The binder covers a patch of an NAD-binding protein from Fusobacterium, possibly a single domain of it, made of a largely hydrophobic β-strand and the helices and loops beside it. The binder is a nanobody of 126 residues, numbered sequentially rather than by an antibody scheme. All structures and effects described here come from computation, not measurement.

Target sequence: MEADEIEKYTLLLANIERAEIIITATNDDNTNLMITQIAKKICNVPKVIARVFDPTRQKLYEDFGIETISPISLSIEKFKSLV

Starting design: DVQLVESGGGLVQAGGSLRLSCAASGFTFSDYSMYWGRQAPGKGREWVSGITYDGGVIAYASSVKGRFTISRDNAKNTLYLQMNNLKPEDTALYYCVKSSRPGGYYLVPRDDDDYWGQGTQVTVSS

Here is the predicted structure of the unmutated complex.
Amino acid sequence: MEADEIEKYTLLLANIERAEIIITATNDDNTNLMITQIAKKICNVPKVIARVFDPTRQKLYEDFGIETISPISLSIEKFKSLV
Amino acid sequence: DVQLVESGGGLVQAGGSLRLSCAASGFTFSDYSMYWGRQAPGKGREWVSGITYDGGVIAYASSVKGRFTISRDNAKNTLYLQMNNLKPEDTALYYCVKSSRPGGYYLVPRDDDDYWGQGTQVTVSS
């Protein structure tokens, strides 16, 4: 993630330091990752939750202290329970 | 002309629930981030919650954490605030707020450029 892209989202999220909880559920995992990193690491929002479509990326979010919800991981668990 | 009409306020006992609605007209609702703000008697305006134009990013203030839920229905041009477990300190005039700029990830109102509705009164008795 390039520094100028991080700075762009920081300007768009101005004043978000007032938030206790932020939830990102856009359709783009890269956008969700960027917003959650800014919210958690730069703006120090205490609780950040992200929807993650690609479950292989959950570790990346969790390494930044971001809680995740993965629809694909939940679906896979359901399929496994039916076979 | 931009219009924001809040409704759903009233008198409620502590621990109760209310659902606020904001009917929007005069602009393309689905292009704009929306917020709820409030003003208690004798106090300044306080941001409560925000939701981006597409509903993809949501934020809450610490004072309402776990009790309030913001949502929007872009097909009905309506913003909502579900308020649960209400406390006397939630007593305030609640405002629907439209961001000044379309798109983007605007979750907290900026001074002077955002459009504020007339408000709906919420009174929580003990």
């Amino acid at each position: 993630m390039e520094a100028d892209e991080i700075e762009k989202y920081t300007l768009l999220l101005a004043n978000i330091e007032r938030a206790e909880i932020i939830i990102t559920a856009t359709n783009d995992d890269n956008t969700n990752l960027m917003i959650t990193q800014i919210a958690k690491k730069i703006c120090n929002v205490p609780k950040v939750i992200a929807r993650v479509f690609d479950p292989t990326r959950q570790k990346l979010y969790e390494d930044f202290g971001i809680e995740t919800i993965s629809p694909i991981s939940l679906s896979i668990e359901k399929f496994k329970s039916l076979v | 002309d931009v219009q924001l009409v809040e409704s759903g306020g009233g008198l409620v006992q502590a621990g109760g629930s209310l659902r606020l609605s904001c009917a929007a007209s005069g602009f393309t609702f689905s292009d704009y981030s929306m917020y709820w703000g409030r003003q208690a008697p004798g106090k300044g305006r306080e941001w409560v919650s925000g939701i981006t134009y597409d509903g993809g990013v949501i934020a809450y203030a610490s004072s309402v954490k776990g009790r309030f839920t913001i949502s929007r229905d872009n097909a009905k041009n309506t913003l909502y605030l579900q308020m649960n477990n209400l406390k006397p300190e939630d007593t305030a005039l609640y405002y629907c707020v439209k961001s000044s700029r379309p798109g983007g990830y605007y979750l907290v109102p900026r001074d002077d450029d955002d459009y504020w509705g007339q408000g709906t009164q919420v009174t929580v008795s003990s």

At the start, the binder's Gly56, Ile58 and Tyr60 form backbone hydrogen bonds along the target from Glu20 to Thr26, and Val57 rests against target Thr24 and Ile35. In the binder's framework, Trp47 meets target Arg18 and Ala19, and Lys65 forms a salt bridge with target Glu20. CDR3 residues Tyr105 to Val108 cover a neighbouring surface that includes target Tyr9, Leu12 and Ile16. Each mutation is made in the binder, on the working design, meaning the best so far.

With G56Y/I58Q/Y105L/Y106F in place, the binder is predicted to hold the target more loosely. The variant has no reliable pose, so its new contacts are unknown. It alters CDR2 residues that hydrogen-bond to target Ile23, Ala25 and Thr26, along with the CDR3 tyrosines, and no single mutation can be blamed.

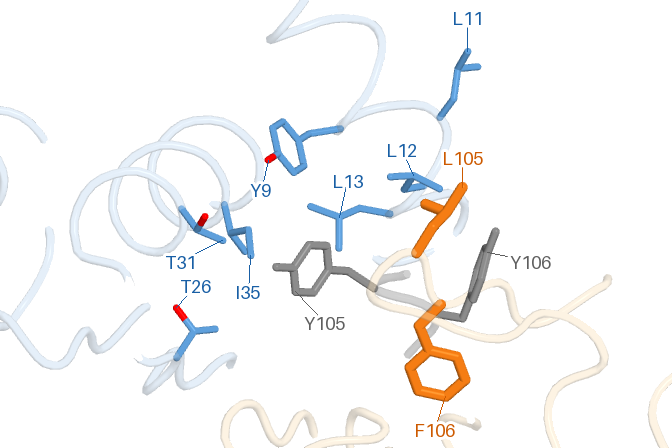
Y105L and Y106F, laid onto the earlier pose near target Tyr9, Leu12 and Ile35, with old side chains gray, new ones orange and target residues blue. The close-ups each come from a single predicted structure, whose polar contacts are dashed; some don't hold up in repeat predictions, and the text doesn't count them.

Against the working design, A59S/Y105L/L107V/R110D is predicted to be a poorer binder. It too cannot be placed with confidence. Shorter side chains at 105 and 107 may give up hydrophobic contact with target Tyr9, Ile35 and Ile16, though the added hydroxyl at 59 or the reversed charge at 110 could also matter.

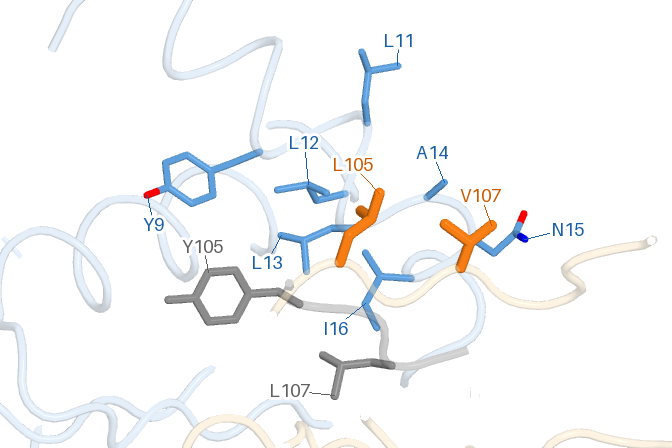
Y105L and L107V, laid onto the earlier pose near target Tyr9, Leu12 and Ile16.

Modelled engagement of the target wanes with G56A/Y105R/V108F/P109D. The binder's Val108 had fitted against target Asn15 and Ile16, with Pro109 just grazing Asn15. A larger ring and the loss of proline's rigidity could reshape this part of CDR3, but the pose is too uncertain to tell.

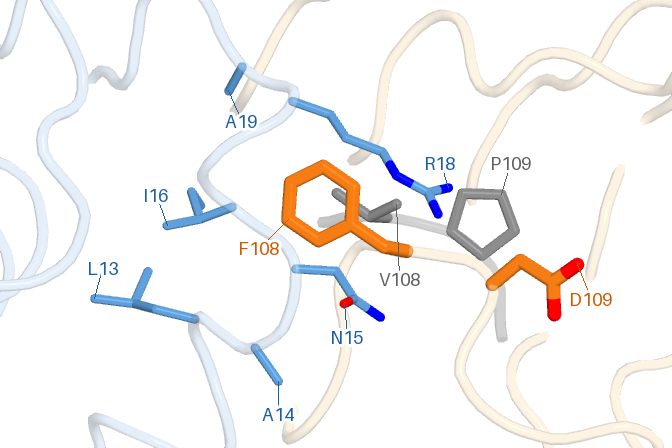
V108F and P109D beside target Asn15, Ile16 and Arg18.

G56F/V57I/Y105N/L107V brings a loss of predicted affinity. It adds bulk where CDR2 runs past target Thr24 to Thr26 and trims the CDR3 side chains that reached target Tyr9 and Ile16. With no dependable pose, these effects cannot be separated, and the starting sequence remains the working design.

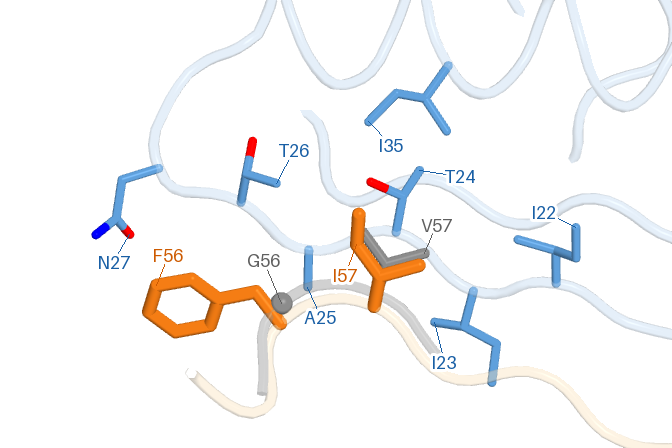
G56F and V57I beside target Thr24, Ala25, Thr26 and Ile35.

Once A59W is introduced, the binder is expected to bind far more loosely. Its Ala59 lies within faint reach of target Ile16, Ala19, Ile21 and Ile22, between binder residues that hydrogen-bond to the strand. The tryptophan variant finds no convincing pose. The likely reason is that an indole cannot fit in this enclosed space without pushing the backbones apart.

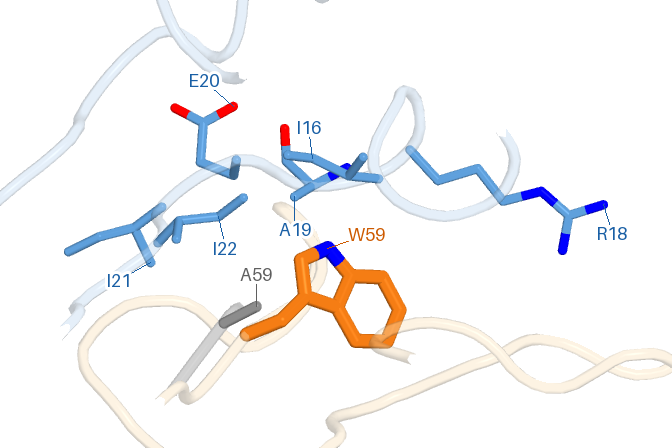
A59W among target Ile16, Ala19, Ile21 and Ile22.

Compared with the working design, I58F is predicted to make a better binder. The CDR2 residue keeps its backbone hydrogen bond to target Ile23, and the new ring also lies against that isoleucine. On either side of the strand pairing, binder Ala59 now presses against target Ile22 and binder Tyr60 against target Ile23. A broad nonpolar face seems to help the strands seat closely. I58F joins the working design.

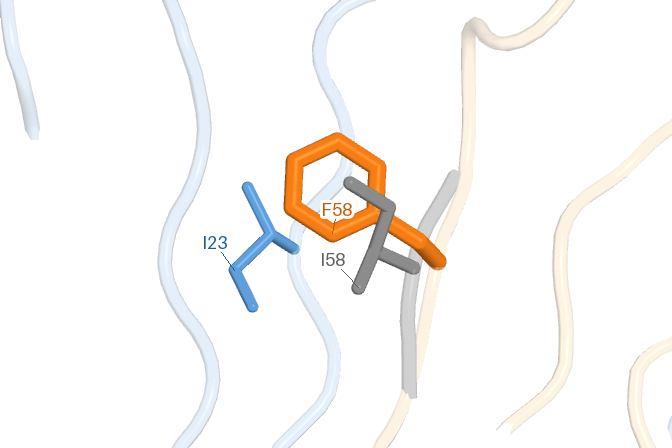
I58F beside target Ile23.

Predicted engagement of the target strengthens with Y106S. In the working design the binder's Tyr106 leans on target Leu11, whereas serine only brushes Leu11, Leu12 and Ala14. Binder Tyr105 also loses its contact with target Ile35. These lost contacts do not explain the gain, although a small residue may let CDR3 settle more comfortably along the helix. Y106S is carried forward with I58F.

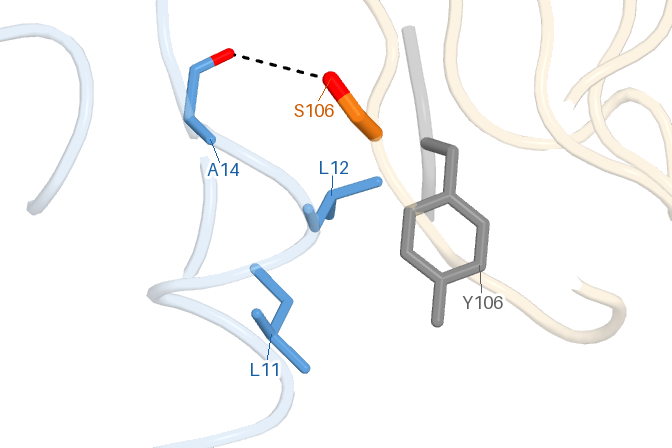
Y106S beside target Leu11, Leu12 and Ala14.

S106W lowers the predicted affinity. The tryptophan makes firm contact with target Leu12, and binder Tyr105 reaches target Tyr9 and Ile35, but binder Leu107 loses its own hold on Leu12. The large ring may take a place better filled by Leu107. Both aromatics compared directly with serine here fare worse, so Ser106 stays.

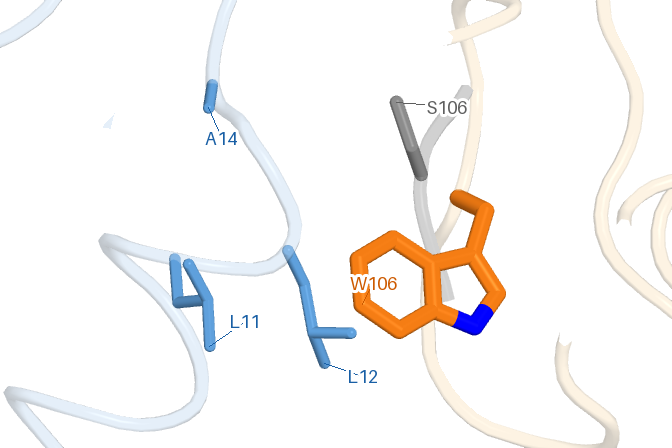
S106W beside target Leu11, Leu12 and Ala14.

With G56R/P109N/R110A/D111R, the binder is predicted to attach much more loosely. No trustworthy pose emerges. The CDR3 residues replaced had little or no target contact, whereas Gly56 hydrogen-bonded to the backbone of target Ala25 and Thr26. A long, charged arginine may fit poorly there, but a change in the shape of CDR3 is also possible.

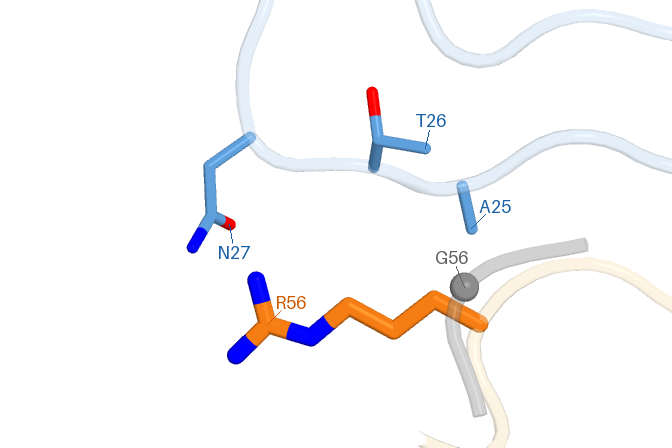
G56R beside target Ala25, Thr26 and Asn27.

Relative to the working design, G56D/F58W/Y105W/V108I is predicted to be a far poorer binder. Its placement on the target is unresolved. It puts a charge beside target Ala25 and Thr26 and enlarges the side chains facing target Ile23 and Ile16. Crowding is plausible, though none of these mutations is isolated here.

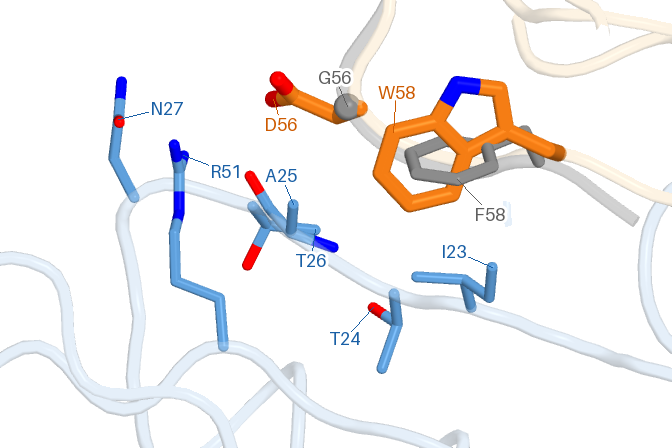
G56D and F58W near target Ile23, Ala25, Thr26 and Arg51.

Computed engagement of the target weakens with V57Q. The binder's Val57 sits against target Ile22 and Thr24. Glutamine hydrogen-bonds to Thr24 and reaches Leu12 and Ile35, and binder Tyr105 gains a backbone hydrogen bond to target Leu12. However, the close contact with Ile22 goes, as does the backbone bond from binder Gly56 to target Thr26. The new bonds apparently do not repay the disturbed strand pairing and the cost of placing an amide among nonpolar groups. Val57 is kept.

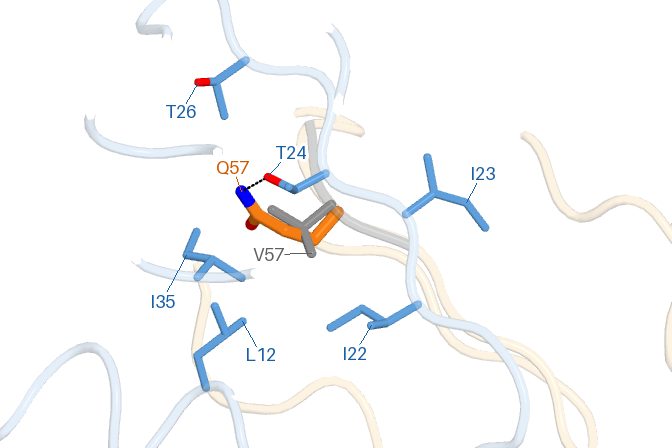
V57Q among target Leu12, Ile22, Thr24 and Ile35.

Y105W leaves the predicted affinity about where it was. By this stage the binder's Tyr105 only skims target Leu11 and Leu12, and tryptophan does the same. The larger ring is tolerated but finds no further contact, and the working design keeps its tyrosine.

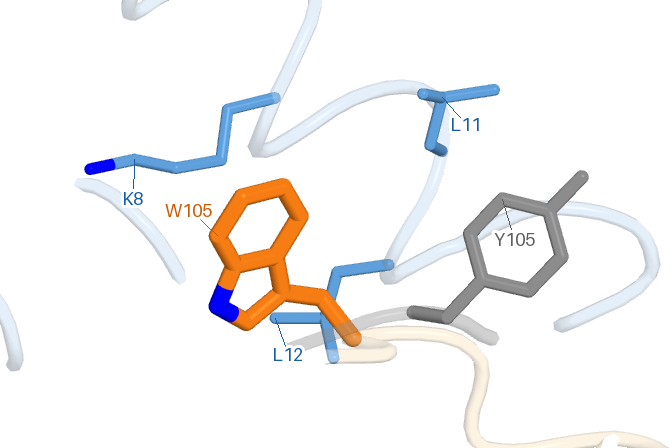
Y105W near target Lys8, Leu11 and Leu12.

Once L107Y is made, the binder is expected to grip the target far more loosely. Its Leu107 nestles among target Leu12, Ile16 and Ile22 and forms a backbone hydrogen bond with Leu12. Tyrosine keeps no lasting contact, the pose shifts, and binder Val108 comes away from target Asn15 and Ile16. This hydrophobic hollow between helix and strand appears to suit a branched aliphatic side chain much better than a long ring with a polar tip.

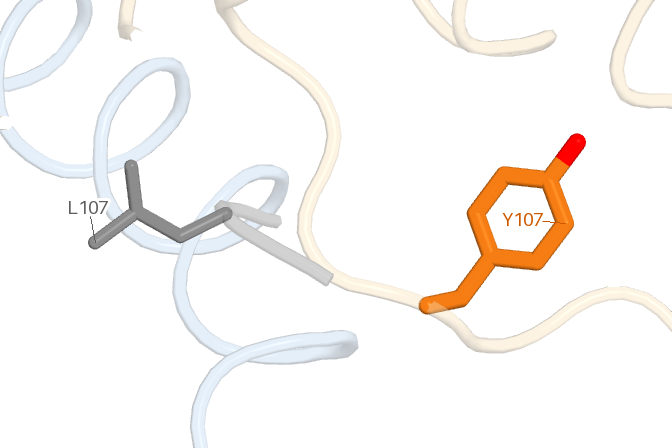
L107Y, with the old binder laid onto the new pose and no target residue close enough to draw.

Against the working design, V57I/F58I/S106Y/L107D is predicted to bind much more poorly. It cannot be positioned reliably. The variant undoes both earlier gains and puts a carboxylate where the binder's Leu107 met target Leu12, Ile16 and Ile22. Burying a charge there should be costly, though its share of the loss is unknown.

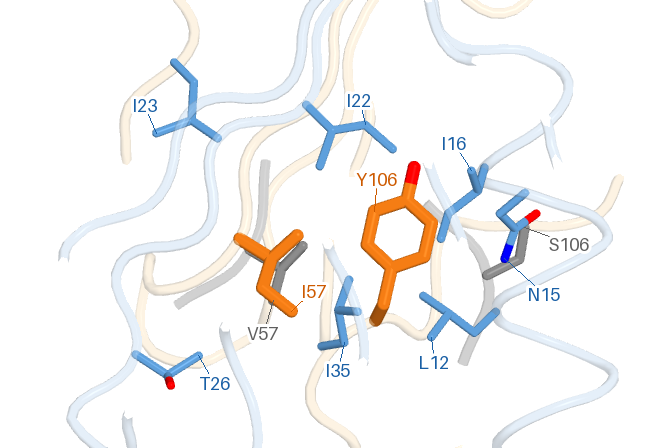
V57I and S106Y near target Leu12, Ile16, Ile22 and Ile35.

Modelled engagement of the target falls sharply with G56D/G104R/Y105F/L107F. Again there is no credible pose. The binder loses the glycine beside target Ala25 and Thr26 and the glycine near target Lys8, where arginine could meet a like charge. A ring at 107 might repeat the difficulty seen with tyrosine, but any of these could contribute.

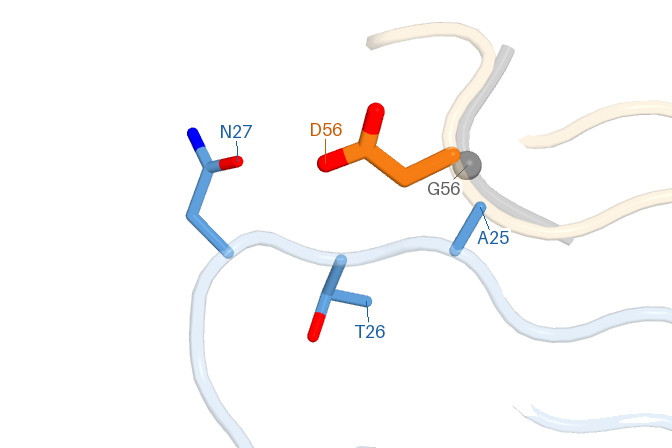
G56D beside target Ala25, Thr26 and Asn27.

F58I/S106Y/V108Y/D111G brings a large loss of predicted affinity. It reverses the gains at 58 and 106 and swaps the compact valine against target Asn15 and Ile16 for a bulky tyrosine. The reversions probably account for part of the drop, and the pose is too doubtful to explain the rest.

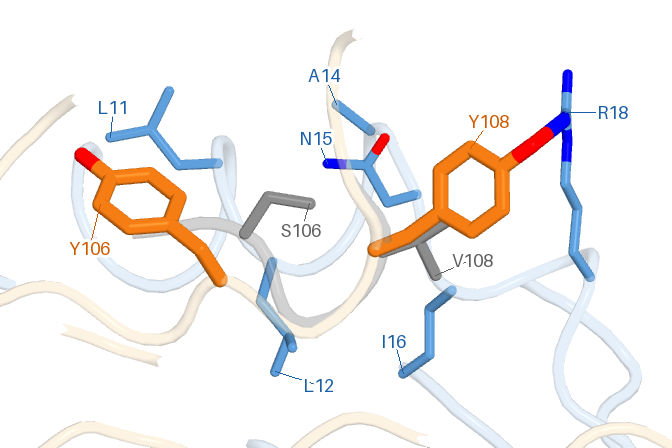
V108Y and S106Y near target Leu12, Asn15, Ile16 and Arg18.

With D31N/G56S/S99D/Y105W, the binder is predicted to hold the target more tightly. Its Ser56 keeps the backbone hydrogen bond to target Ala25 and trades the one to Thr26 for close contact with that residue. Binder Trp105 now lies against target Lys8 and Leu12 and hydrogen-bonds to the Lys8 backbone. Positions 31 and 99 have no steady target contact before or after, though they could influence loop shape. Since Y105W alone made no clear difference, it may need the other mutations to reach this position, and the gain belongs to the set. All four are adopted.

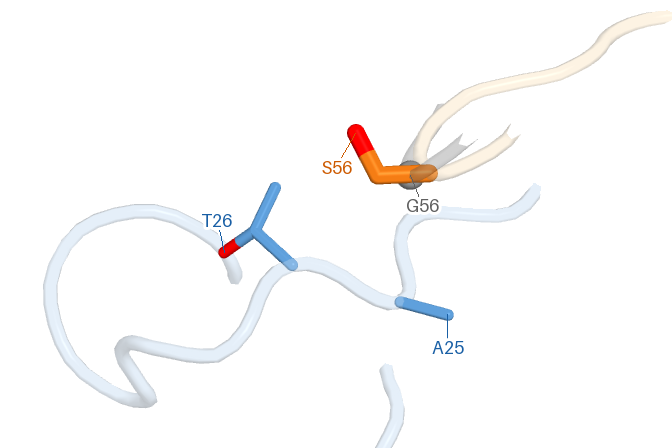
G56S beside target Ala25 and Thr26.

The best design overall therefore carries D31N/G56S/I58F/S99D/Y105W/Y106S. It is predicted to bind far better than the starting design, although the modelled interface is only moderately confident.

Final design: DVQLVESGGGLVQAGGSLRLSCAASGFTFSNYSMYWGRQAPGKGREWVSGITYDGSVFAYASSVKGRFTISRDNAKNTLYLQMNNLKPEDTALYYCVKDSRPGGWSLVPRDDDDYWGQGTQVTVSS

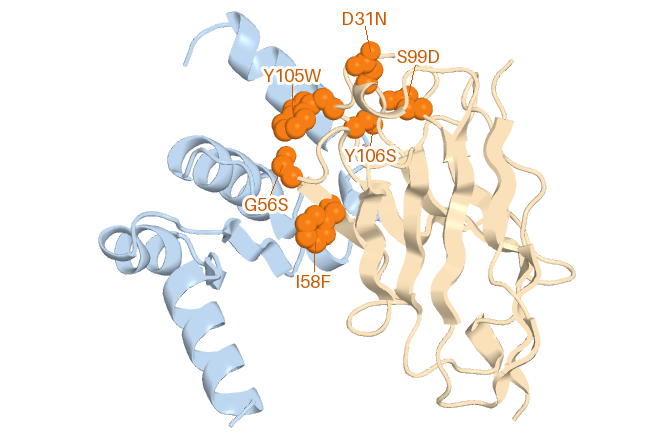
The final complex, with the target pale blue, the binder pale orange and the side chains that differ from the start as orange spheres.

For this target, the predictions favor a binder that pairs its backbone with the stretch from Glu20 to Ala25, through binder positions 56, 58 and 60, and fits nonpolar side chains closely around that pairing. They favor valine over glutamine at 57, phenylalanine over isoleucine at 58 against target Ile23, and a small alanine at 59 against target Ile22. Glycine or serine serves at 56. Larger residues there appear only in losing combinations, as does alanine, so the evidence against them is indirect. The framework contacts of binder Trp47, Ser62 and Lys65 with target Arg18 to Glu20, including the salt bridge, are present at both start and finish but were never varied.

In CDR3, the predictions favor leucine at 107 to fill the hollow formed by target Leu12, Ile16 and Ile22, with a small serine before it at 106. Valine at 108 covers target Asn15 and Ile16, though its replacements were tried only in combination. Position 105 accepts tyrosine or tryptophan, the latter reaching target Lys8 in the final design. The clearest things to avoid are tryptophan at 59 and tyrosine at 107, followed by large aromatics at 106 and glutamine at 57. Added contacts do not appear to pay when they come at the expense of the strand pairing or the fit of Leu107.